# Side-chain replacements in a minibinder against a putative shikimate kinase

The target is a putative shikimate kinase from Myxococcaceae.

Target sequence: MGAQTVVIAGHRAAGKTRLLPLVSKLLGRPGLDLDAELERRHGRPLRTWVAESPTTFRTAERETLGLLPQGSVVAVGGGFLSHHPEALAGHFTLVVPVTFDTYRERLMADTTRPRLRTDVSLEEELHSLFHEREAMHARVPTISLADFLRGCLAQEPD

Starting binder sequence: MKTIKEEYKEPAKFFKSYVRKLEERIKKKGIKSDKLIKKLEKLLKKIENYLDEIDDDSSPDESELWEKIFDYMIEIFELMEELRKNQ

Folding the sequences together gives this model.
């Protein structure tokens, strides 16, 4: 009866925002941005929430995915995979790739997100965060975008 | 394990095959869209050139290869959406 939820995951600046509406239309399912849902449901800007109460933010992040309609396409934040790998159980998870060079270039210009580590330079923070999370991403059962396309082709209705 | 060339050729080969299948579907269903066919053929040529160039490149730039793979993937998704709208 219900289709499996599709989770679009990956680093900040990987292109999840561009990809979400395309996957939503390809599959014919509602597309939801989890960060936007968190802001809507809790009436708090995420920027200040993450900075002021990171533990409550991460708890809400995990829980809210489970409240979204089954069969949706959901884009999750850049830290979701590393903080909540268990919350992906039962979902079809798509990881959007990005090289470190592109990640760095995009985020070095972006001052709108809170710093996660203020004891080092921004470049040092981005380097350590990217490689730490990349190692964690490798341990989560996910599929590549190429494999996702293969799956879509096999399931295409005639 | 995989070389850089192997890693970045594999998805391009898949994308090439996928785009060819899209073209076959359009022809089988009799969809008469010269603009869509031209977009598909242009994308096929881009991917074929990528595969030819990567073979000849003695020192491939991984960032450039990745960026091209991502762009082809996005173009495929956009063509899939256009095809769905025109059915």
């Amino acid at each position: 009866m219900g289709a499996q939820t599709v989770v679009i995951a990956g680093h900040r600046a990987a292109g999840k925002t561009r990809l979400l509406p395309l996957v939503s239309k390809l599959l014919g399912r509602p597309g939801l941005d989890l960060d936007a849902e968190l802001e809507r449901r809790h009436g708090r800007p995420l920027r200040t929430w993450v900075a002021e109460s990171p533990t409550t933010f991460r708890t809400a992040e995990r829980e809210t995915l489970g409240l979204l309609p089954q069969g949706s396409v959901v884009a999750v934040g850049g830290g979701f995979l590393s903080h909540h790998p268990e919350a992906l159980a039962g979902h079809f998870t798509l990881v959007v790739p990005v090289t470190f060079d592109t990640y760095r270039e995009r985020l070095m210009a972006d001052t709108t997100r809170p710093r996660l580590r203020t004891d080092v330079s921004l470049e040092e923070e981005l380097h350590s965060l990217f490689h730490e999370r990349e190692a964690m991403h490798a341990r989560v059962p996910t599929i590549s975008l190429a494999d996702f396309l293969r799956g879509c082709l096999a399931q295409e209705p005639d | 394990m995989k070389t850089i060339k192997e890693e970045y050729k594999e998805p391009a080969k898949f994308f090439k095959s996928y785009v060819r299948k899209l073209e076959e579907r359009i022809k089988k269903k009799g969809i008469k869209s010269d603009k869509l066919i031209k977009k598909l053929e242009k994308l096929l040529k881009k991917i074929e050139n990528y595969l030819d160039e990567i073979d000849d490149d003695s020192s491939p730039d991984e960032s450039e290869l990745w960026e091209k793979i991502f762009d082809y993937m996005i173009e495929i998704f956009e063509l899939m959406e256009e095809l769905r709208k025109n059915q």

All structures and effects on binding described here are computed predictions, not measurements.

## 1. Tyr18→Phe and Glu81→Asp

Replacing Tyr18 in binder helix 1 with Phe and Glu81 in helix 3 with Asp leaves predicted binding essentially unchanged. The starting design cannot be placed reliably on the target, so there are no earlier contacts to compare. In the variant, Phe18 rests against target Leu153 and Asp81 grazes target Lys25. Neither replacement is kept.

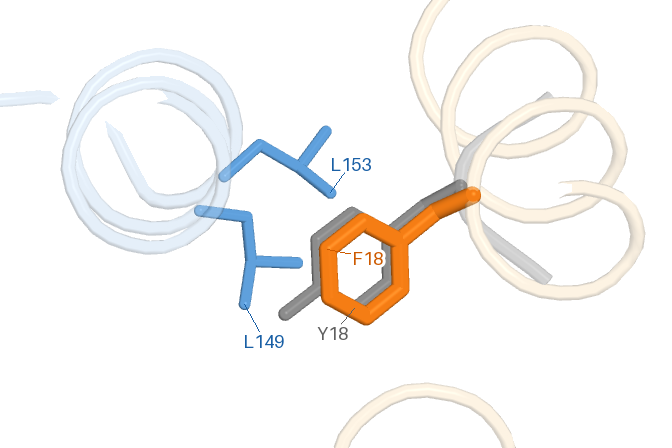
Tyr18→Phe near target Leu149 and Leu153, with the old side chain gray, the new one orange and target residues blue. Each close-up shows one of several predicted models, with close polar atoms joined by dashes; the text goes by what most predictions agree on, which may be fewer bonds.

## 2. Glu78→Thr

Predicted binding stays about level with the start after Glu78→Thr in helix 3. The replacement removes a negative charge, but the threonine finds no consistent partner on the target. The starting design is retained.

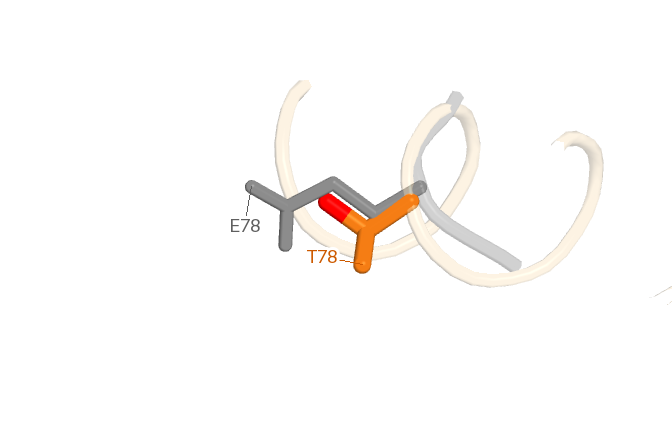
Glu78→Thr, with the old binder overlaid on the new pose and no target residue close enough to draw.

## 3. Trp66→Tyr

Trp66→Tyr in helix 3 makes predicted binding stronger. Where the start has no dependable pose, Tyr66 now lies against target Pro97 and Leu145 and hydrogen-bonds to the backbone of target Val95. A smaller ring with a polar tip plausibly suits this mix of nonpolar side chains and accessible backbone. This variant becomes the best design so far.

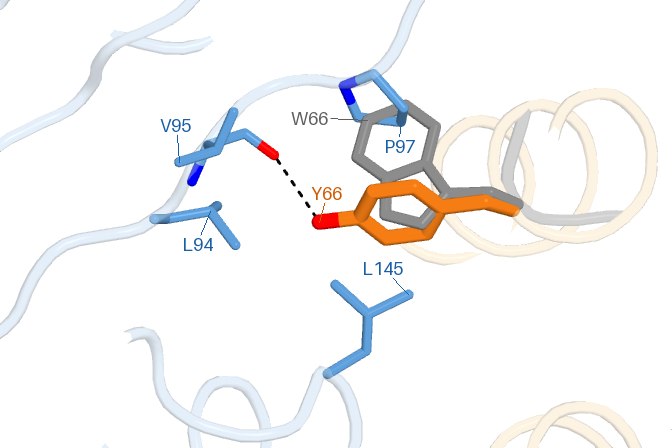
Trp66→Tyr with target Leu94, Val95, Pro97 and Leu145.

## 4. Pro11→Asp and Met80→Arg

With Pro11→Asp in helix 1 and Met80→Arg in helix 3, predicted binding is much stronger. Pro11 only brushes target Ala146, whereas Asp11 hydrogen-bonds to target Ser144 and the backbone of Leu145 and Ala146. A target helix begins here, and its free amide groups should welcome a carboxylate.

Arg80 keeps methionine's contact with target Leu153 and turns the contact with target Glu156 into a salt bridge. Binder Glu67 also gains contacts with target Val98 and Thr99. Both replacements are carried forward, and their contributions cannot be separated.

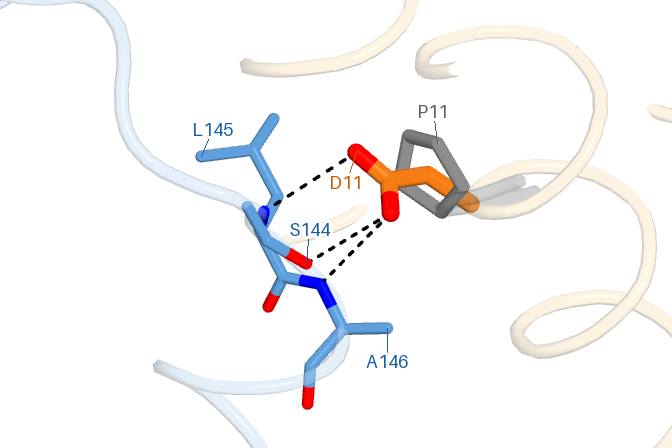
Pro11→Asp beside target Ser144, Leu145 and Ala146.

## 5. Asp11→Glu and Phe15→Leu

The helix 1 pair Asp11→Glu and Phe15→Leu gives much weaker predicted binding than the best design so far. The binder adopts a different pose, in which Glu11 trades aspartate's hydrogen bonds for a salt bridge with target Arg150. Phe15 covers target Leu145, Ala146 and Leu149, but Leu15 merely skims Leu153. The longer acid, the smaller hydrophobic group or both could be responsible, and both are discarded.

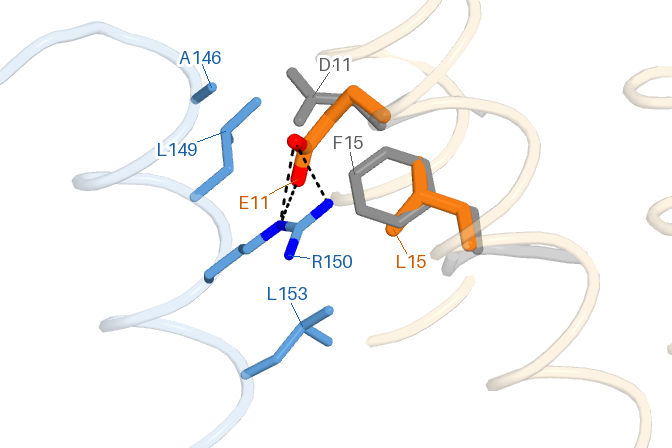
Asp11→Glu and Phe15→Leu with target Ala146, Leu149, Arg150 and Leu153.

## 6. Phe14→Ile and Tyr66→Gln

Combining Phe14→Ile in helix 1 with Tyr66→Gln in helix 3 yields stronger predicted binding. Tyr66, by now resting against target Pro97, Thr142 and Leu145, gives way to a glutamine that lies along Pro97 and Val98 and hydrogen-bonds to the backbone of Val98 and Thr99. A flexible amide seems well matched to this target loop.

Ile14 keeps phenylalanine's contact with target Ala146 but loses Leu149 and Arg150. Binder Ser63 gains a hydrogen bond to target Thr99, while binder Asp11 loses those to target Ser144 and Leu145. Both replacements enter the best design so far, although neither can be credited alone.

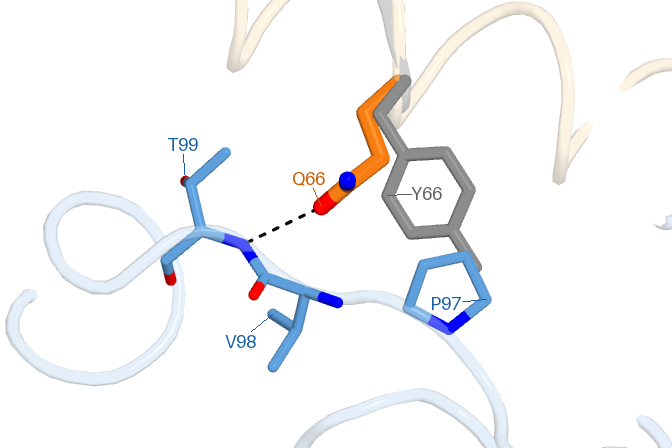
Tyr66→Gln alongside target Pro97, Val98 and Thr99.

## 7. Phe77→Tyr

Phe77→Tyr in helix 3 leaves predicted binding much weaker. Phe77 occupies a hydrophobic pocket between target helices, lined by Leu19, Leu22, Val23, Leu26, Phe148, Leu149 and Cys152. Tyr77 instead meets only target Lys25, and the pose shifts. The likely cause is the cost of burying a hydroxyl among nonpolar side chains. Phe77 stays.

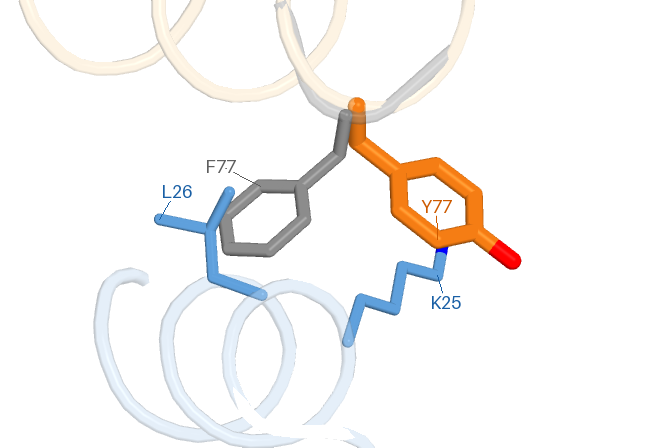
Phe77→Tyr with target Lys25 and Leu26.

## 8. Phe70→Tyr

Predicted binding is much weaker with Phe70→Tyr in helix 3. Tyrosine preserves phenylalanine's contacts with target Gly15, Leu19 and Val96, reaches Leu145 and adds a hydrogen bond to the Gly15 backbone. These contacts do not explain the loss, though the new bond may fail to repay the cost of stripping water from the hydroxyl. The replacement is dropped.

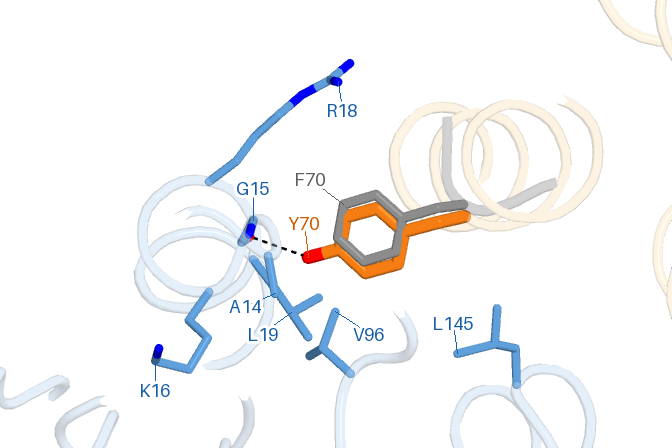
Phe70→Tyr among target residues including Gly15, Leu19, Val96 and Leu145.

## 9. Ser63→Thr and Ile74→Gly

Together, Ser63→Thr and Ile74→Gly in helix 3 weaken predicted binding. In a shifted pose, Thr63 hydrogen-bonds to target Arg106 instead of Thr99. Ile74 sits against target Arg18, Leu19 and Leu22, whereas glycine hardly reaches Leu22. Glycine removes nonpolar surface and tends to destabilize helices, but its own effect is not isolated. Neither replacement is kept.

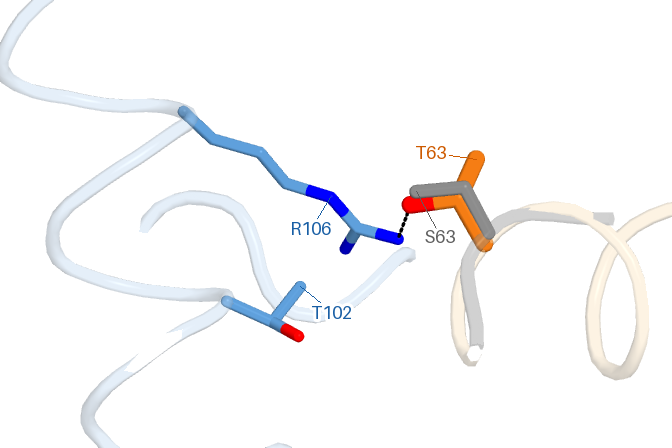
Ser63→Thr near target Thr102 and Arg106.

## 10. Phe70→Tyr and Phe77→Tyr

A variant carrying both Phe70→Tyr and Phe77→Tyr shows weaker predicted binding and is set aside. Tyr77 again leaves the pocket for target Lys25. As the binder moves, Tyr70 bonds to the backbone of target Gly15 and exchanges Val96 for Arg18 and Leu22. The loss is smaller than with either replacement alone, perhaps because the new pose offers some compensation.

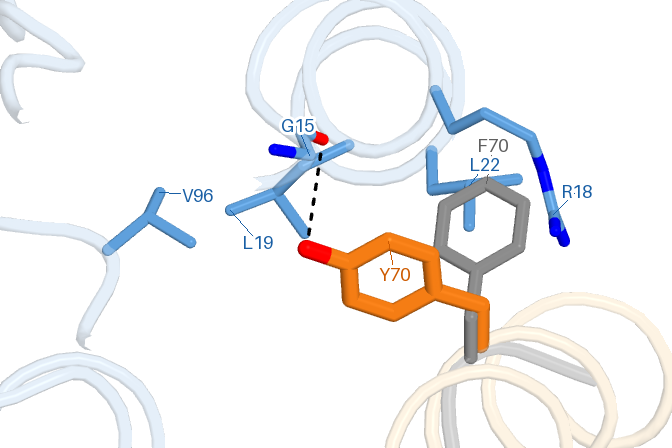
Phe70→Tyr with target Gly15, Arg18, Leu19, Leu22 and Val96.

## 11. Ser17→Ala and Tyr18→Met

After Ser17→Ala and Tyr18→Met in helix 1, predicted binding is weaker. Binder position 17 makes no lasting target contact in either form. Tyr18 leans on target Leu153, while Met18 turns to Leu149 and Arg150, and binder Glu78 loses touch with target Leu22. Methionine may be a poor substitute for the broad ring, although an indirect effect of Ala17 is possible. Both replacements are discarded.

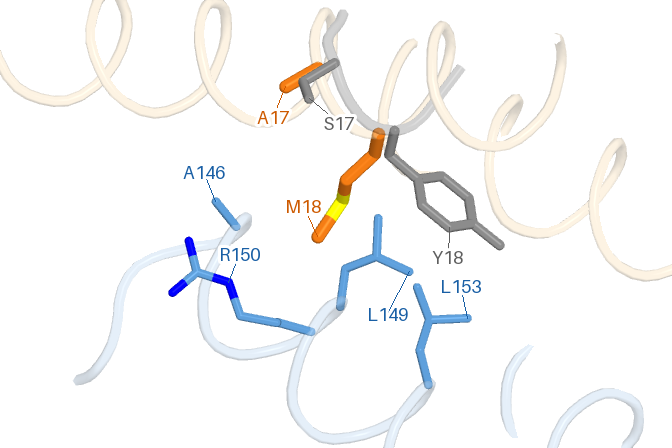
Tyr18→Met and Ser17→Ala with target Ala146, Leu149, Arg150 and Leu153.

## 12. Ser63→Thr

On its own, Ser63→Thr makes predicted binding much weaker. Threonine still touches target Thr99 but lacks serine's hydrogen bond to it, and binder Asp11 loses its bond to the target Ala146 backbone. The added methyl group may keep the hydroxyl from adopting a suitable orientation. Why the loss is milder alongside Ile74→Gly is unclear. Ser63 is retained.

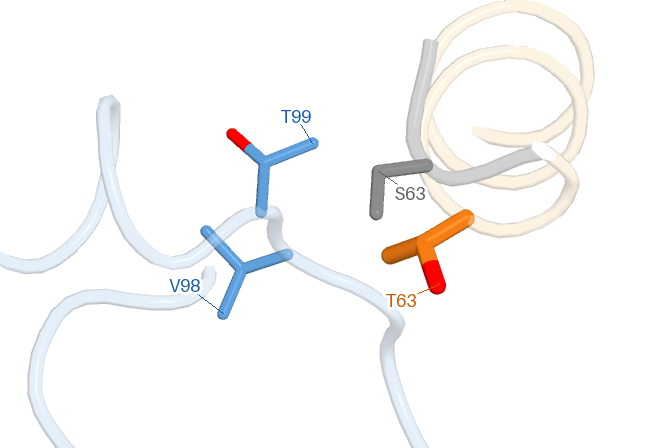
Ser63→Thr beside target Val98 and Thr99.

## 13. Glu7→Arg and Ser63→Thr

Pairing Glu7→Arg in helix 1 with Ser63→Thr results in much weaker predicted binding. The pose shifts, taking binder position 7 from target Ser144 to Pro97, and Thr63 bonds to target Arg106. Binder Phe15 loses target Leu145 and Ala146. Every Thr63 variant lacks serine's bond to target Thr99, which suggests that this bond matters. The pair is not kept.

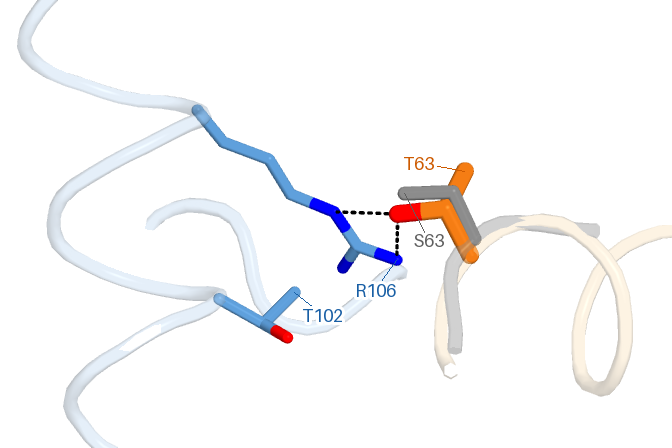
Ser63→Thr with target Thr102 and Arg106, the old binder overlaid on the new pose.

## 14. Asp61→Thr and Phe77→Tyr

Predicted binding becomes much weaker when Asp61→Thr, in a binder loop, accompanies Phe77→Tyr. Neither residue at position 61 engages the target consistently. Tyr77 keeps part of the pocket and hydrogen-bonds to the backbone of target Leu149, but loses Leu19, Val23, Phe148 and Cys152. The shifted pose also separates binder Asp11 and Ile14 from target Ala146. Even with a partner, the hydroxyl appears to prevent full seating of the ring. The variant is dropped.

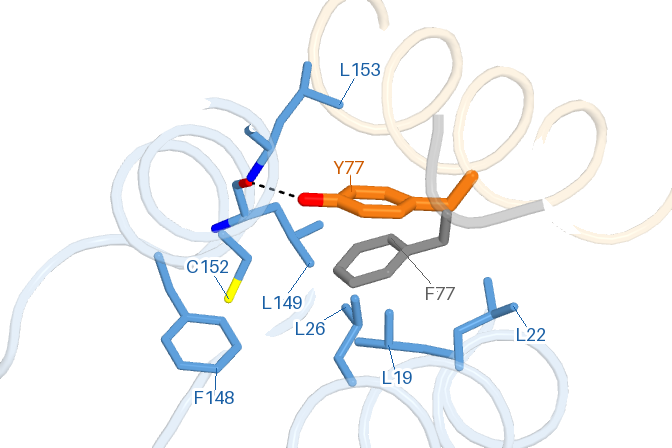
Phe77→Tyr among target residues including Leu22, Leu26, Leu149 and Leu153.

## 15. Tyr18→Met

Tyr18→Met alone gives much weaker predicted binding. Methionine still meets target Leu153, but the binder shifts and its Ser63 loses target Thr99, which bonds to binder Glu67 instead. The rigid ring may help hold the wider interface in place, and Tyr18 stays.

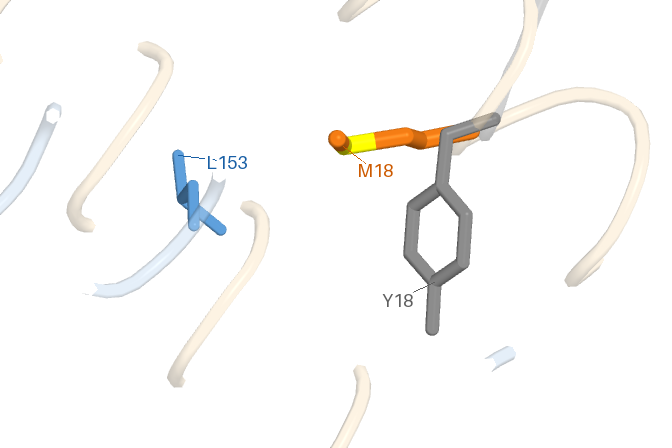
Tyr18→Met next to target Leu153.

## 16. Tyr18→Met and Asp34→Gln

With Tyr18→Met and the helix 2 replacement Asp34→Gln, predicted binding is much weaker. Binder position 34 has no stable target contact before or after, and Met18 keeps target Leu153. Farther away, binder Asp11 loses its bond to target Ala146, and binder Arg80 leaves target Leu26. The outcome resembles that of Met18 alone, and neither replacement is adopted.

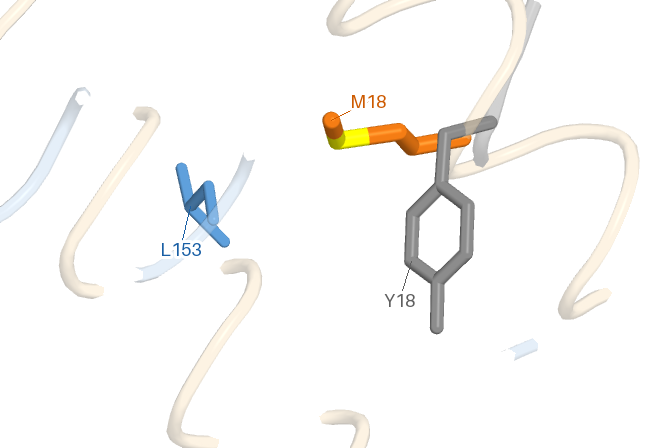
Tyr18→Met and target Leu153, with the old binder overlaid on the new pose.

## 17. Glu7→Arg and Tyr18→Met

Glu7→Arg plus Tyr18→Met, both in helix 1, weakens predicted binding. In a shifted pose, Arg7 meets target Pro97 rather than Ser144, and Met18 meets target Leu149 and Arg150 rather than Leu153. Binder Ser63 again loses target Thr99. Both milder Met18 losses share this methionine placement, which may partly compensate for the missing ring. The best design so far is unchanged.

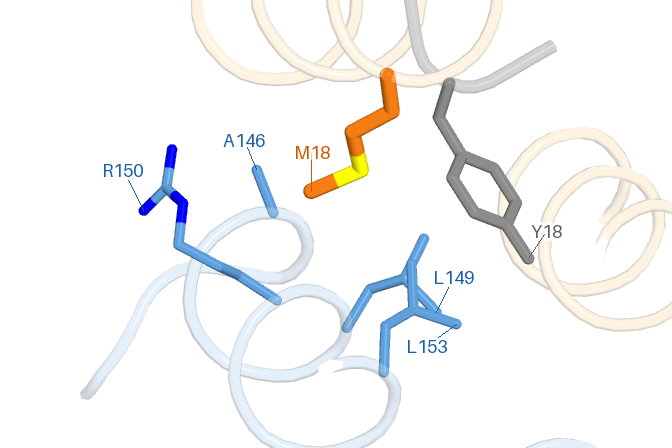
Tyr18→Met with target Ala146, Leu149, Arg150 and Leu153.

## 18. Gln66→Trp

Gln66→Trp, which restores the starting residue in helix 3, makes predicted binding weaker. Tryptophan touches only target Pro97, giving up glutamine's hydrogen bonds to the backbone of Val98 and Thr99. This single replacement supports the inference that a slim polar group suits the loop better than aromatic bulk. Gln66 is retained.

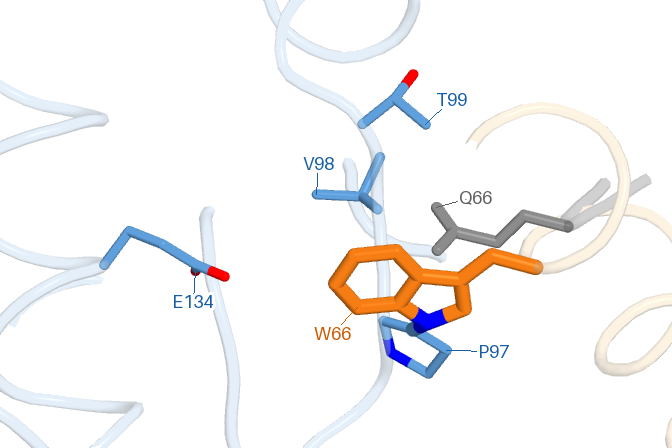
Gln66→Trp near target Pro97, Val98, Thr99 and Glu134.

## The best design and what the target favors

Variant 6 is the best design overall. It differs from the start by Pro11→Asp, Phe14→Ile, Trp66→Gln and Met80→Arg, and has much stronger predicted binding and a confidently modelled interface.

Final binder sequence: MKTIKEEYKEDAKIFKSYVRKLEERIKKKGIKSDKLIKKLEKLLKKIENYLDEIDDDSSPDESELQEKIFDYMIEIFELREELRKNQ

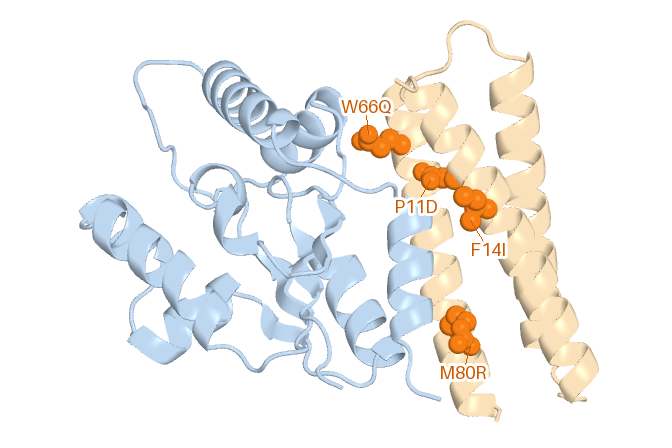
The final complex, with the target pale blue, the binder pale orange and side chains that differ from the start as orange spheres.

The predictions favor a nonpolar core on binder helix 3, with Phe77 in the pocket between the target helices, Phe70 against target Gly15, Leu19 and Val96, and Ile74 over target Leu19 and Leu22. On helix 1, they favor tyrosine over methionine at position 18, beside target Leu153. Binder Phe15 extends this surface over target Leu145, Ala146 and Leu149, though evidence for it, as for Ile14 and Ile74, comes only from paired replacements.

Around the core, the predictions favor closely fitted polar groups: a small hydroxyl at binder position 63 for target Thr99, and an amide at 66 for the adjoining backbone. Binder Asp11, at the backbone of target Ala146, and binder Arg80, opposite target Glu156, are favored as a pair.

They disfavor tyrosine at binder positions 70 and 77, threonine at 63, methionine at 18 and tryptophan at 66. Even one added hydroxyl or methyl group can make predicted binding much weaker, and a new hydrogen bond within the nonpolar core does not offset the loss.